Engineer: The target is a phage tail assembly protein from Neisseriales, or possibly one domain of it. Its sequence is: MSKTIIVALENPVTRGQQEIKQVELRRPTVNTLKGTSLTDVLNMDVNALVVVLPRLTTPTLTQRDVQNMDPADLLALGQEVSAFLVPKSVVDQVKAEIGEKTEPTETTGSTKESAPA

The starting design is an 82-residue minibinder with two helices: NREELERELIRLFRRLLRFRERVRRLIRRYGREIRSSGLSDEERREATRDFMREFEREREDFRRNNNSDFADVIRRFRELEQ

Folding the sequences together gives this model.
């Protein structure tokens, strides 16, 4: 099952008479990164986020929406994309090092990452 | 070989988590600043510019402490997992 995360937007994106108050963010694939790079996304390069976020959001944020949205919301989305891109085995090893299972085990649909660390 | 890659990935991931936490704090502070009073459009644009400048400073610090190995190390680790 694909993992998704719901992100509430501080400042809704307007599309005509509709307001987008939250988006569902999907897990990136190799095709998501076409036209940019893994390193640029992990470094939260804004131009990279403009490229990938339209491919990952439901409802779809267009590149124009992303370019015009509240920058704090843009960066919040970028942080969630970054979280998807780290290998599972690395996440498990780091969690083991910082304290044995102080956080809930990652499972599909039961983890919310819009909250503070 | 594998052990060295794992240690390097863990170190890079720890730096990524620290960067994410710093950016999260910037976002929270910016949100409070923007909401704290009725800002004019010009004041909002200045606050946004200052926020983005501070973010770029944090991003640059993160990039300086990480070399260009991030994607390469992850790729090599995935090759070893096969």
């Amino acid at each position: 099952m694909s993992k998704t995360i719901i992100v509430a937007l501080e400042n809704p994106v307007t599309r005509g008479q509709q307001e987008i108050k939250q988006v569902e963010l999907r897990r990136p694939t190799v095709n998501t990164l076409k036209g940019t790079s893994l390193t640029d996304v992990l470094n939260m390069d804004v131009n990279a986020l403009v490229v990938v976020l339209p491919r990952l959001t439901t409802p779809t944020l267009t590149q124009r929406d992303v370019q015009n949205m509240d920058p704090a919301d843009l960066l919040a989305l970028g942080q969630e994309v970054s979280a998807f891109l780290v290998p599972k085995s690395v996440v498990d090893q780091v969690k083991a090092e910082i304290g044995e299972k102080t956080e809930p085990t990652e499972t599909t649909g039961s983890t919310k990452e819009s909250a503070p660390a | 070989n594998r052990e060295e890659l794992e240690r390097e990935l863990i170190r890079l991931f720890r730096r990524l988590l620290r960067f994410r936490e710093r950016v999260r704090r910037l976002i929270r502070r910016y949100g409070r600043e923007i909401r704290s009073s009725g800002l004019s459009d010009e004041e909002r644009r200045e606050a946004t510019r200052d926020f983005m400048r501070e973010f770029e400073r944090e991003r640059e610090d993160f990039r300086r402490n990480n070399n260009s190995d991030f994607a390469d190390v992850i790729r090599r680790f995935r090759e070893l997992e096969q």

Where does it sit on the target?

Analyst: The site is mostly helical. It includes a nonpolar surface around the target's L38, L42, M44, P71, A72 and L75, and another around V86, P87, V90 and V94. Acidic residues such as E10, D70, D73 and E97 add charge. Every structure and binding effect here is computed rather than measured, so any of them may be mistaken.

Engineer: The first candidate has I to R at position 27, in the binder's first helix. The isoleucine rests against the target's A72, L75 and A76. Does that replacement help or hurt?

Analyst: It is predicted to hurt. The arginine still meets the target's A76 and hydrogen bonds to Q79 and the backbone of A72, but it loses L75. The polar contacts may not repay the lost nonpolar fit. The starting design remains the working design.

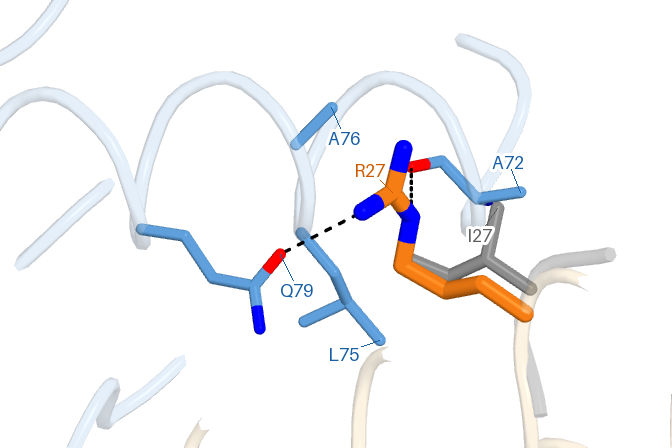
I to R at binder position 27 beside the target's A72, L75, A76 and Q79, with the old side chain gray, the new one orange and target residues blue. In every panel, a dashed line is a polar contact in that particular model; the discussion ignores those that don't recur across predictions.

Engineer: Take R to L at positions 20 and 24, with F to Y at position 77 in the second helix. The binder's R20 has a backbone hydrogen bond with the target's Q79, R24 grazes that same residue, and F77 lies against the target's V90. How does this set change affinity?

Analyst: It probably lowers it a great deal. The prediction finds no reliable binding arrangement, so there are no new contacts to interpret and no single replacement to blame. None is kept.

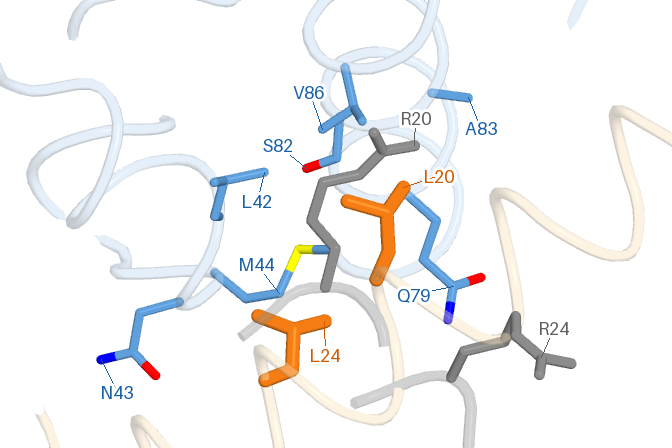
R to L at binder positions 20 and 24, with target residues including M44, Q79, S82 and A83.

Engineer: The binder's F55, in the second helix, sits against the target's M44 and L75. In your opinion, does F to M at position 55 push affinity up or down?

Analyst: Down, by the prediction. Methionine reaches the same partners, and small gains and losses appear elsewhere. A flexible chain may fill this space less well than a broad, rigid ring. Phenylalanine stays.

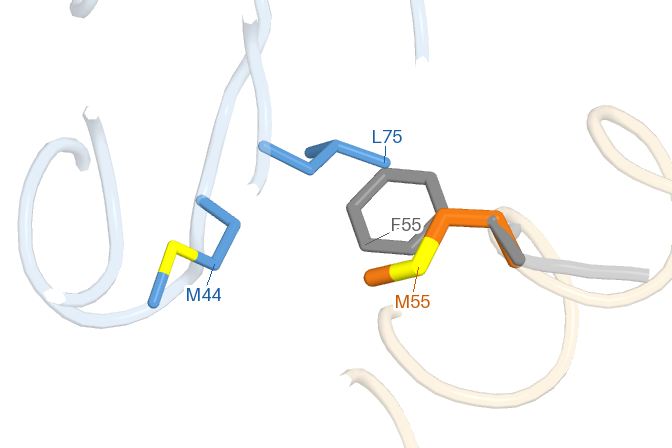
F to M at binder position 55, with the target's M44 and L75.

Engineer: Does binding survive R to I at position 20 together with F to R at position 55? The old residues contact the target's Q79, and its M44 and L75, respectively.

Analyst: No, predicted binding weakens sharply, and the binder has no convincing placement. A charge between the target's M44 and L75 would plausibly be costly, but the isoleucine could also contribute. Both are dropped.

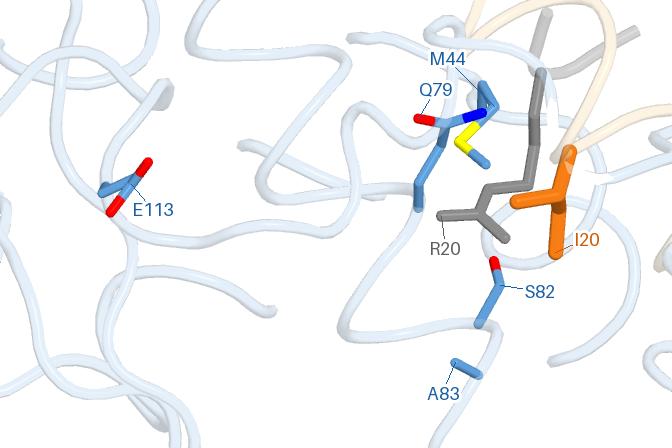
R to I at binder position 20, with target residues including M44, Q79, S82 and A83.

Engineer: In the first helix, the binder's F13 nestles among the target's V86, V90, V91 and V94. With F to Y at position 13, does the candidate bind more tightly than the working design?

Analyst: Yes, it is predicted to bind far more tightly, and it becomes the working design. Tyrosine keeps the target's V86, V91 and V94, though not V90. Elsewhere, the binder's L9 reaches the target's P87, its R20 forms a salt bridge with E80, and its A71 meets T39. The hydroxyl shows no hydrogen bond of its own, so a subtly better seating of the binder is only a possible explanation.

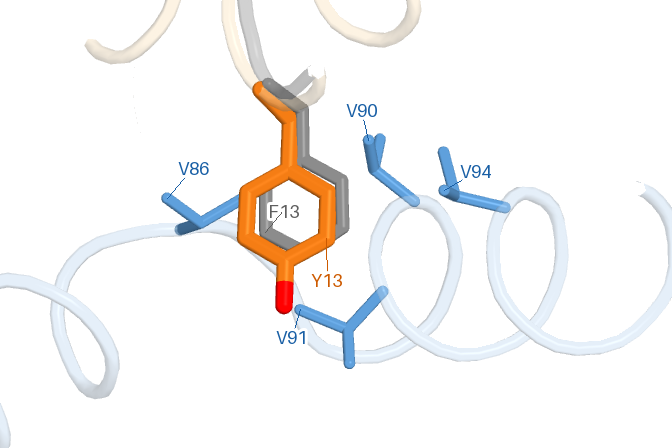
F to Y at binder position 13, with the target's V86, V90, V91 and V94.

Engineer: Now combine I to R at position 27 with G to R at position 31, one helical turn along. In this working design I27 touches only the target's A72, and G31 has no stable partner. Does the pair help or hurt?

Analyst: It helps in the prediction, and both are carried forward. The binder's R27 lies along the target's A72, L75 and A76 and hydrogen bonds to Q79. Its R31 touches A72 and forms salt bridges with the target's E10, D70 and D73. A positive charge reaching that acidic cluster is an appealing explanation, since R27 alone fared worse earlier. But that was before Y13, and R31 is not tested alone, so the credit belongs to the pair.

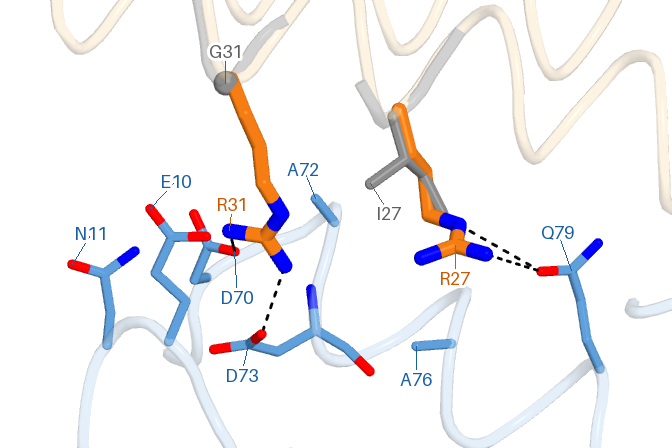
I to R at binder position 27 and G to R at position 31, with target residues including E10, D70, A72, D73 and Q79.

Engineer: The binder's I10, in the first helix, leans on the target's Q93 and V94. How does I to V at position 10 change affinity?

Analyst: It probably leaves it unchanged. Valine holds the same partners, suggesting that isoleucine's extra carbon adds little. The working design keeps I10.

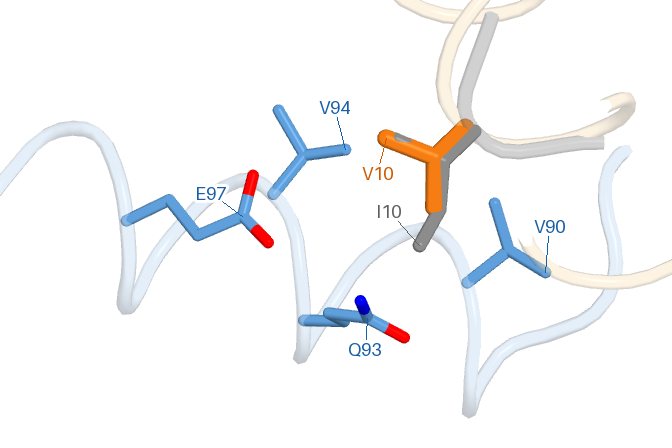
I to V at binder position 10, with the target's V90, Q93, V94 and E97.

Engineer: Consider R to D at position 31 with E to D at position 81. The binder's R31 engages the target's acidic cluster and A72, while E81, near the end of the second helix, hydrogen bonds to the target's S89. Would you expect affinity to go up or down?

Analyst: Down, in the model. Neither aspartate holds a contact, and the binder shifts. Its R20 loses the target's Q79 and E80, while its Y13 now meets Q79 and S82. The acidic cluster probably repels D31, and D81 may be too short to reach the serine, but their effects can't be separated. Neither is kept.

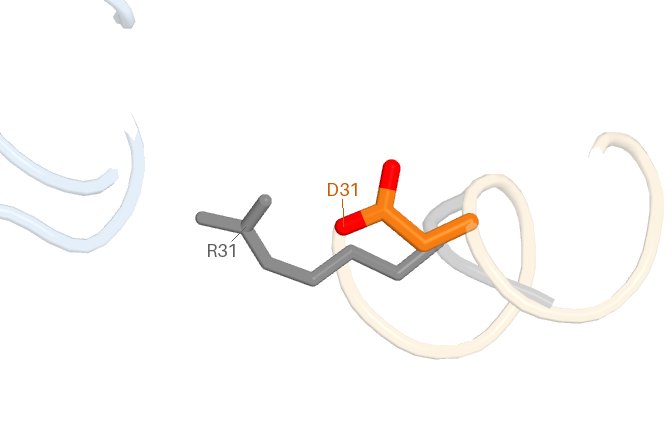
R to D at binder position 31, with the old binder laid onto the new pose and no target residue close enough to draw.

Engineer: The binder's L9, in the first helix, covers the target's P87 and V90. Does binding survive L to N at position 9 intact?

Analyst: No, it is expected to weaken. Asparagine retains the target's V90 but loses P87, although the binder's Y13 regains V90. A polar amide is probably a poor cover for proline and valine, so leucine stays.

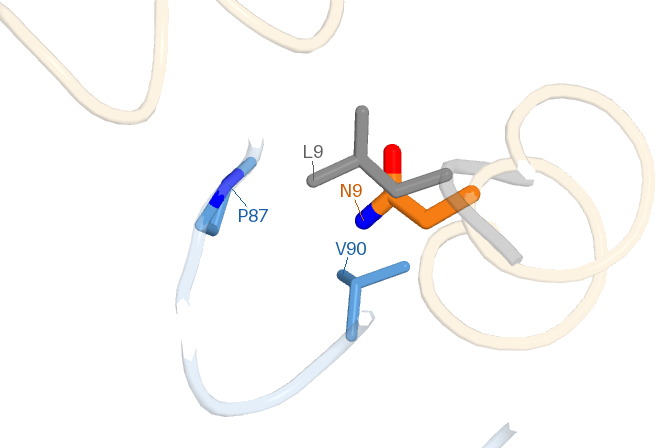
L to N at binder position 9, with the target's P87 and V90.

Engineer: This candidate has L to Q at position 16, R to F at position 20 and N to G at position 67. The binder's L16 brushes the target's L42, S82 and V86, R20 engages its Q79 and E80, and N67, in the second helix, has no regular partner. Does it bind more tightly than the working design?

Analyst: Yes, more tightly, as modelled, and all three enter the working design. The binder's F20 gives up the salt bridge and settles against the target's M44, Q79 and A83. Its Q16 makes only light contact, and G67 skims the target's T39 and N43. The ring's nonpolar packing may outweigh the lost charge pair, but nothing isolates it. Leucine and isoleucine at position 20 appeared in much poorer candidates, with other replacements alongside, so we can't say that any nonpolar residue would do.

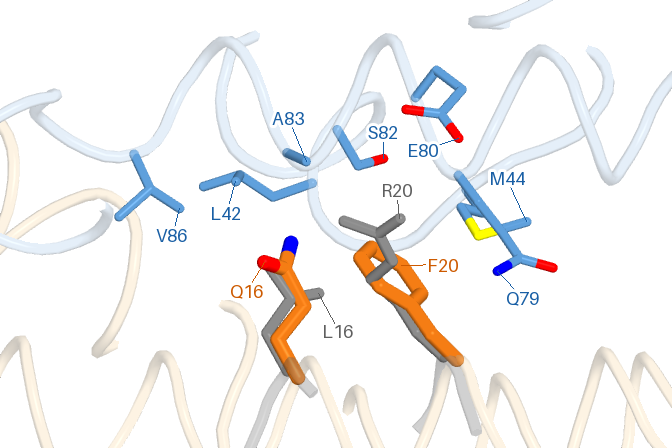
R to F at binder position 20 and L to Q at position 16, with target residues including M44, Q79, E80, S82 and A83.

Engineer: The binder's R75, in the second helix, only grazes the target's L38. Does R to L at position 75 help or hurt?

Analyst: Neither, by the prediction. The leucine does pack against the target's L38, and the binder's Q16 gains a hydrogen bond to the target's S82. Added contacts evidently need not improve a design, and this replacement isn't adopted.

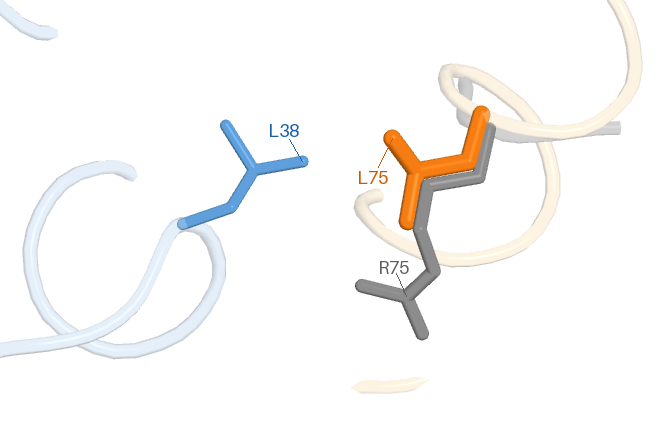
R to L at binder position 75, with the target's L38.

Engineer: Return to I to V at position 10, where isoleucine still meets the target's Q93 and V94. How does it change affinity in the present working design?

Analyst: It probably leaves it where it is. Valine again keeps both partners, so the tolerance seems to hold on this background too. I10 remains.

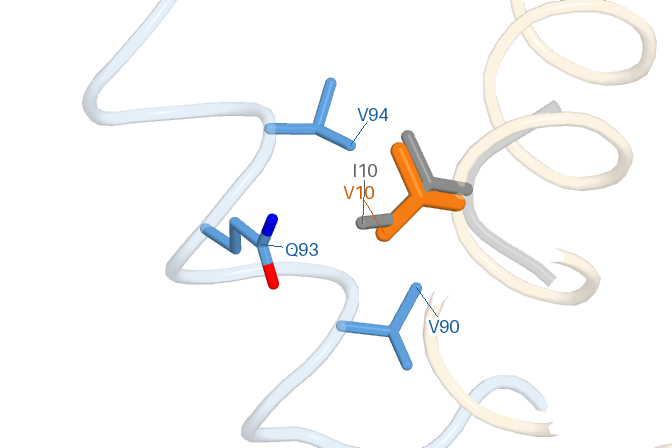
I to V at binder position 10, with the target's V90, Q93 and V94.

Engineer: Suppose I to V at position 10 comes with R to E at position 64 and S to D at position 68, both in the second helix. The binder's I10 has the same partners as before, R64 has none, and S68 brushes the target's T39. Is affinity pushed up or down?

Analyst: Neither direction, the prediction suggests. Valine preserves its contacts, E64 stays clear of the target, and D68 only brushes the threonine. The new charges probably lie too far out to matter. The working design stands.

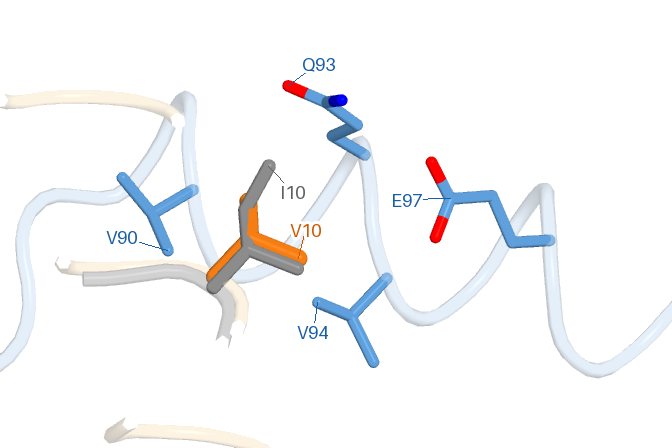
I to V at binder position 10, with the target's V90, Q93, V94 and E97.

Engineer: Does binding survive I to V at position 10 paired with E to D at position 43? The binder's I10 rests on the target's Q93 and V94, and its E43, in the second helix, has no lasting contact.

Analyst: Yes, it is predicted to remain intact, without improving. V10 keeps those partners, D43 finds none, and the binder's Q16 again bonds to the target's S82. Shortening an acid away from the interface probably matters little. Neither is retained.

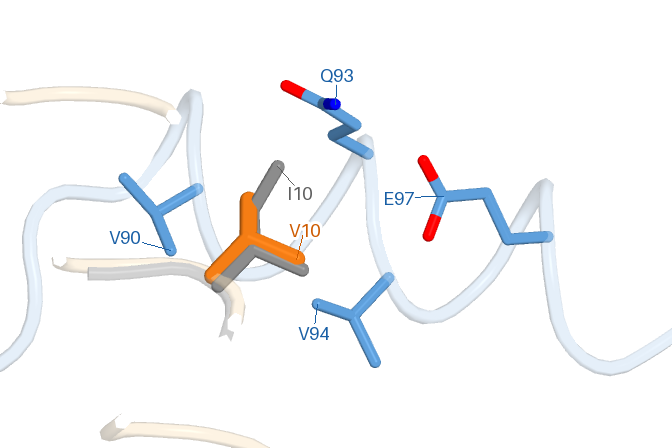
I to V at binder position 10, shown with the target's V90, Q93, V94 and E97.

Engineer: With S to D at position 68 alone, where serine skims the target's T39, does the candidate bind more tightly than the working design?

Analyst: No, about as tightly, in the model. Aspartate makes the same glancing contact, which suggests a tolerant rim position. Serine stays.

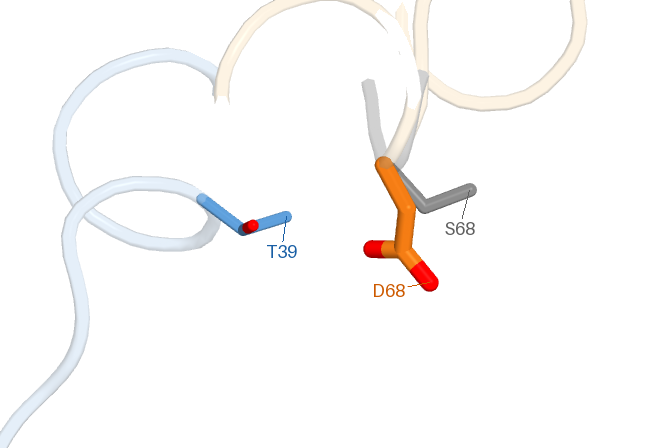
S to D at binder position 68, with the target's T39.

Engineer: Take E to I at position 6 and E to A at position 79. The binder's E6, early in the first helix, grazes the target's Q93, and its E79, late in the second, has no stable partner. Do they help or hurt?

Analyst: Neither, as computed. I6 still only grazes the glutamine and A79 stays unengaged, so there seems to be little for these nonpolar groups to bury. The binder's Q16 and R31 pick up the target's S82 and A72, respectively, to no evident benefit. The pair is set aside.

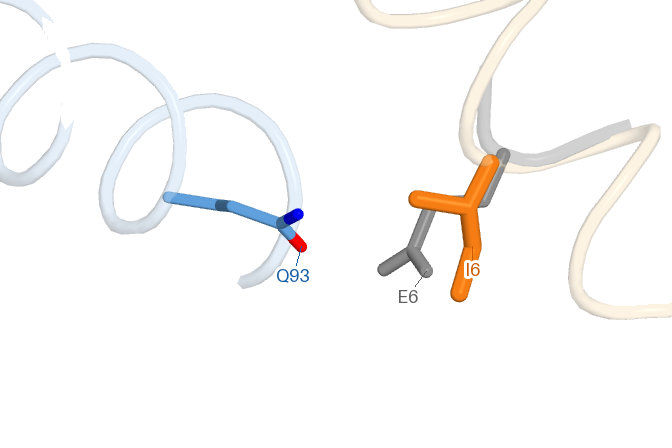
E to I at binder position 6, with the target's Q93.

Engineer: How does S to A at position 36, with R to L at position 75, change affinity? The binder's S36 is in the connecting loop without a target partner, and its R75 lightly meets the target's L38.

Analyst: They probably leave it unchanged. A36 makes no steady contact, the leucine again packs on the target's L38, and the binder's Q16 bonds to the target's S82. This resembles the leucine alone, so the loop replacement appears neutral. Neither is adopted.

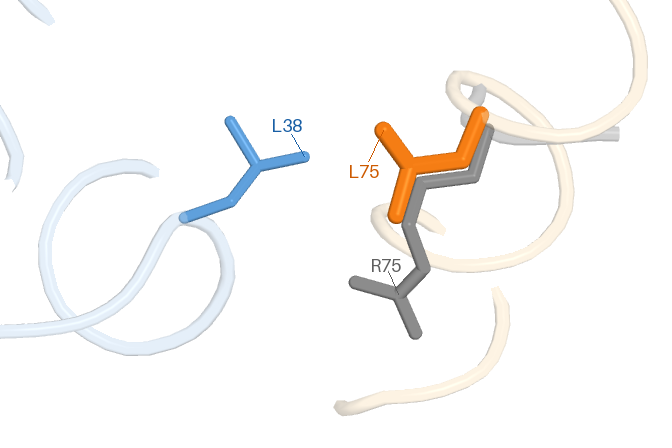
R to L at binder position 75, with the target's L38.

Engineer: Which design comes out best overall?

Analyst: The working design, which carries F to Y at position 13, L to Q at 16, R to F at 20, I to R at 27, G to R at 31 and N to G at 67. It has a confidently modelled interface and is predicted to bind far better than the start. Its sequence is: NREELERELIRLYRRQLRFFERVRRLRRRYRREIRSSGLSDEERREATRDFMREFEREREDFRRNNGSDFADVIRRFRELEQ

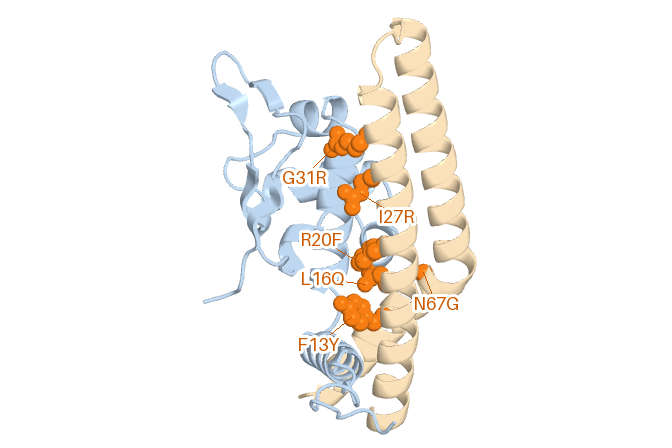
The whole final complex, with the target pale blue, the binder pale orange and side chains that differ from the start as orange spheres.

Engineer: What does this target want from a binder?

Analyst: The predictions favor nonpolar packing along both helices, with positive charge facing the target's acids. On the binder, they favor tyrosine at 13 among the target's valines, leucine at 9 over P87 and V90, and phenylalanine at 55 against M44 and L75. Position 10 takes isoleucine or valine. Phenylalanine at 20 is favored together with Q16 and G67, and arginines at 27 and 31 are favored as a pair, reaching the target's Q79 and acidic cluster.

The binder's F19, V23, Y30, F51, M52, F70 and I74 supply further packing, and its R14 and R35 pair with the target's E97 and E10, though none of these is varied. The tested replacements at binder positions 6, 36, 43, 64, 68, 75 and 79 make little predicted difference.

The predictions argue against asparagine at 9, methionine at 55 and arginine at 27 as a lone change to the starting design. Less certainly, since they come with other replacements, they argue against a charge at 55, an acid at 31, and leucine or isoleucine at 20.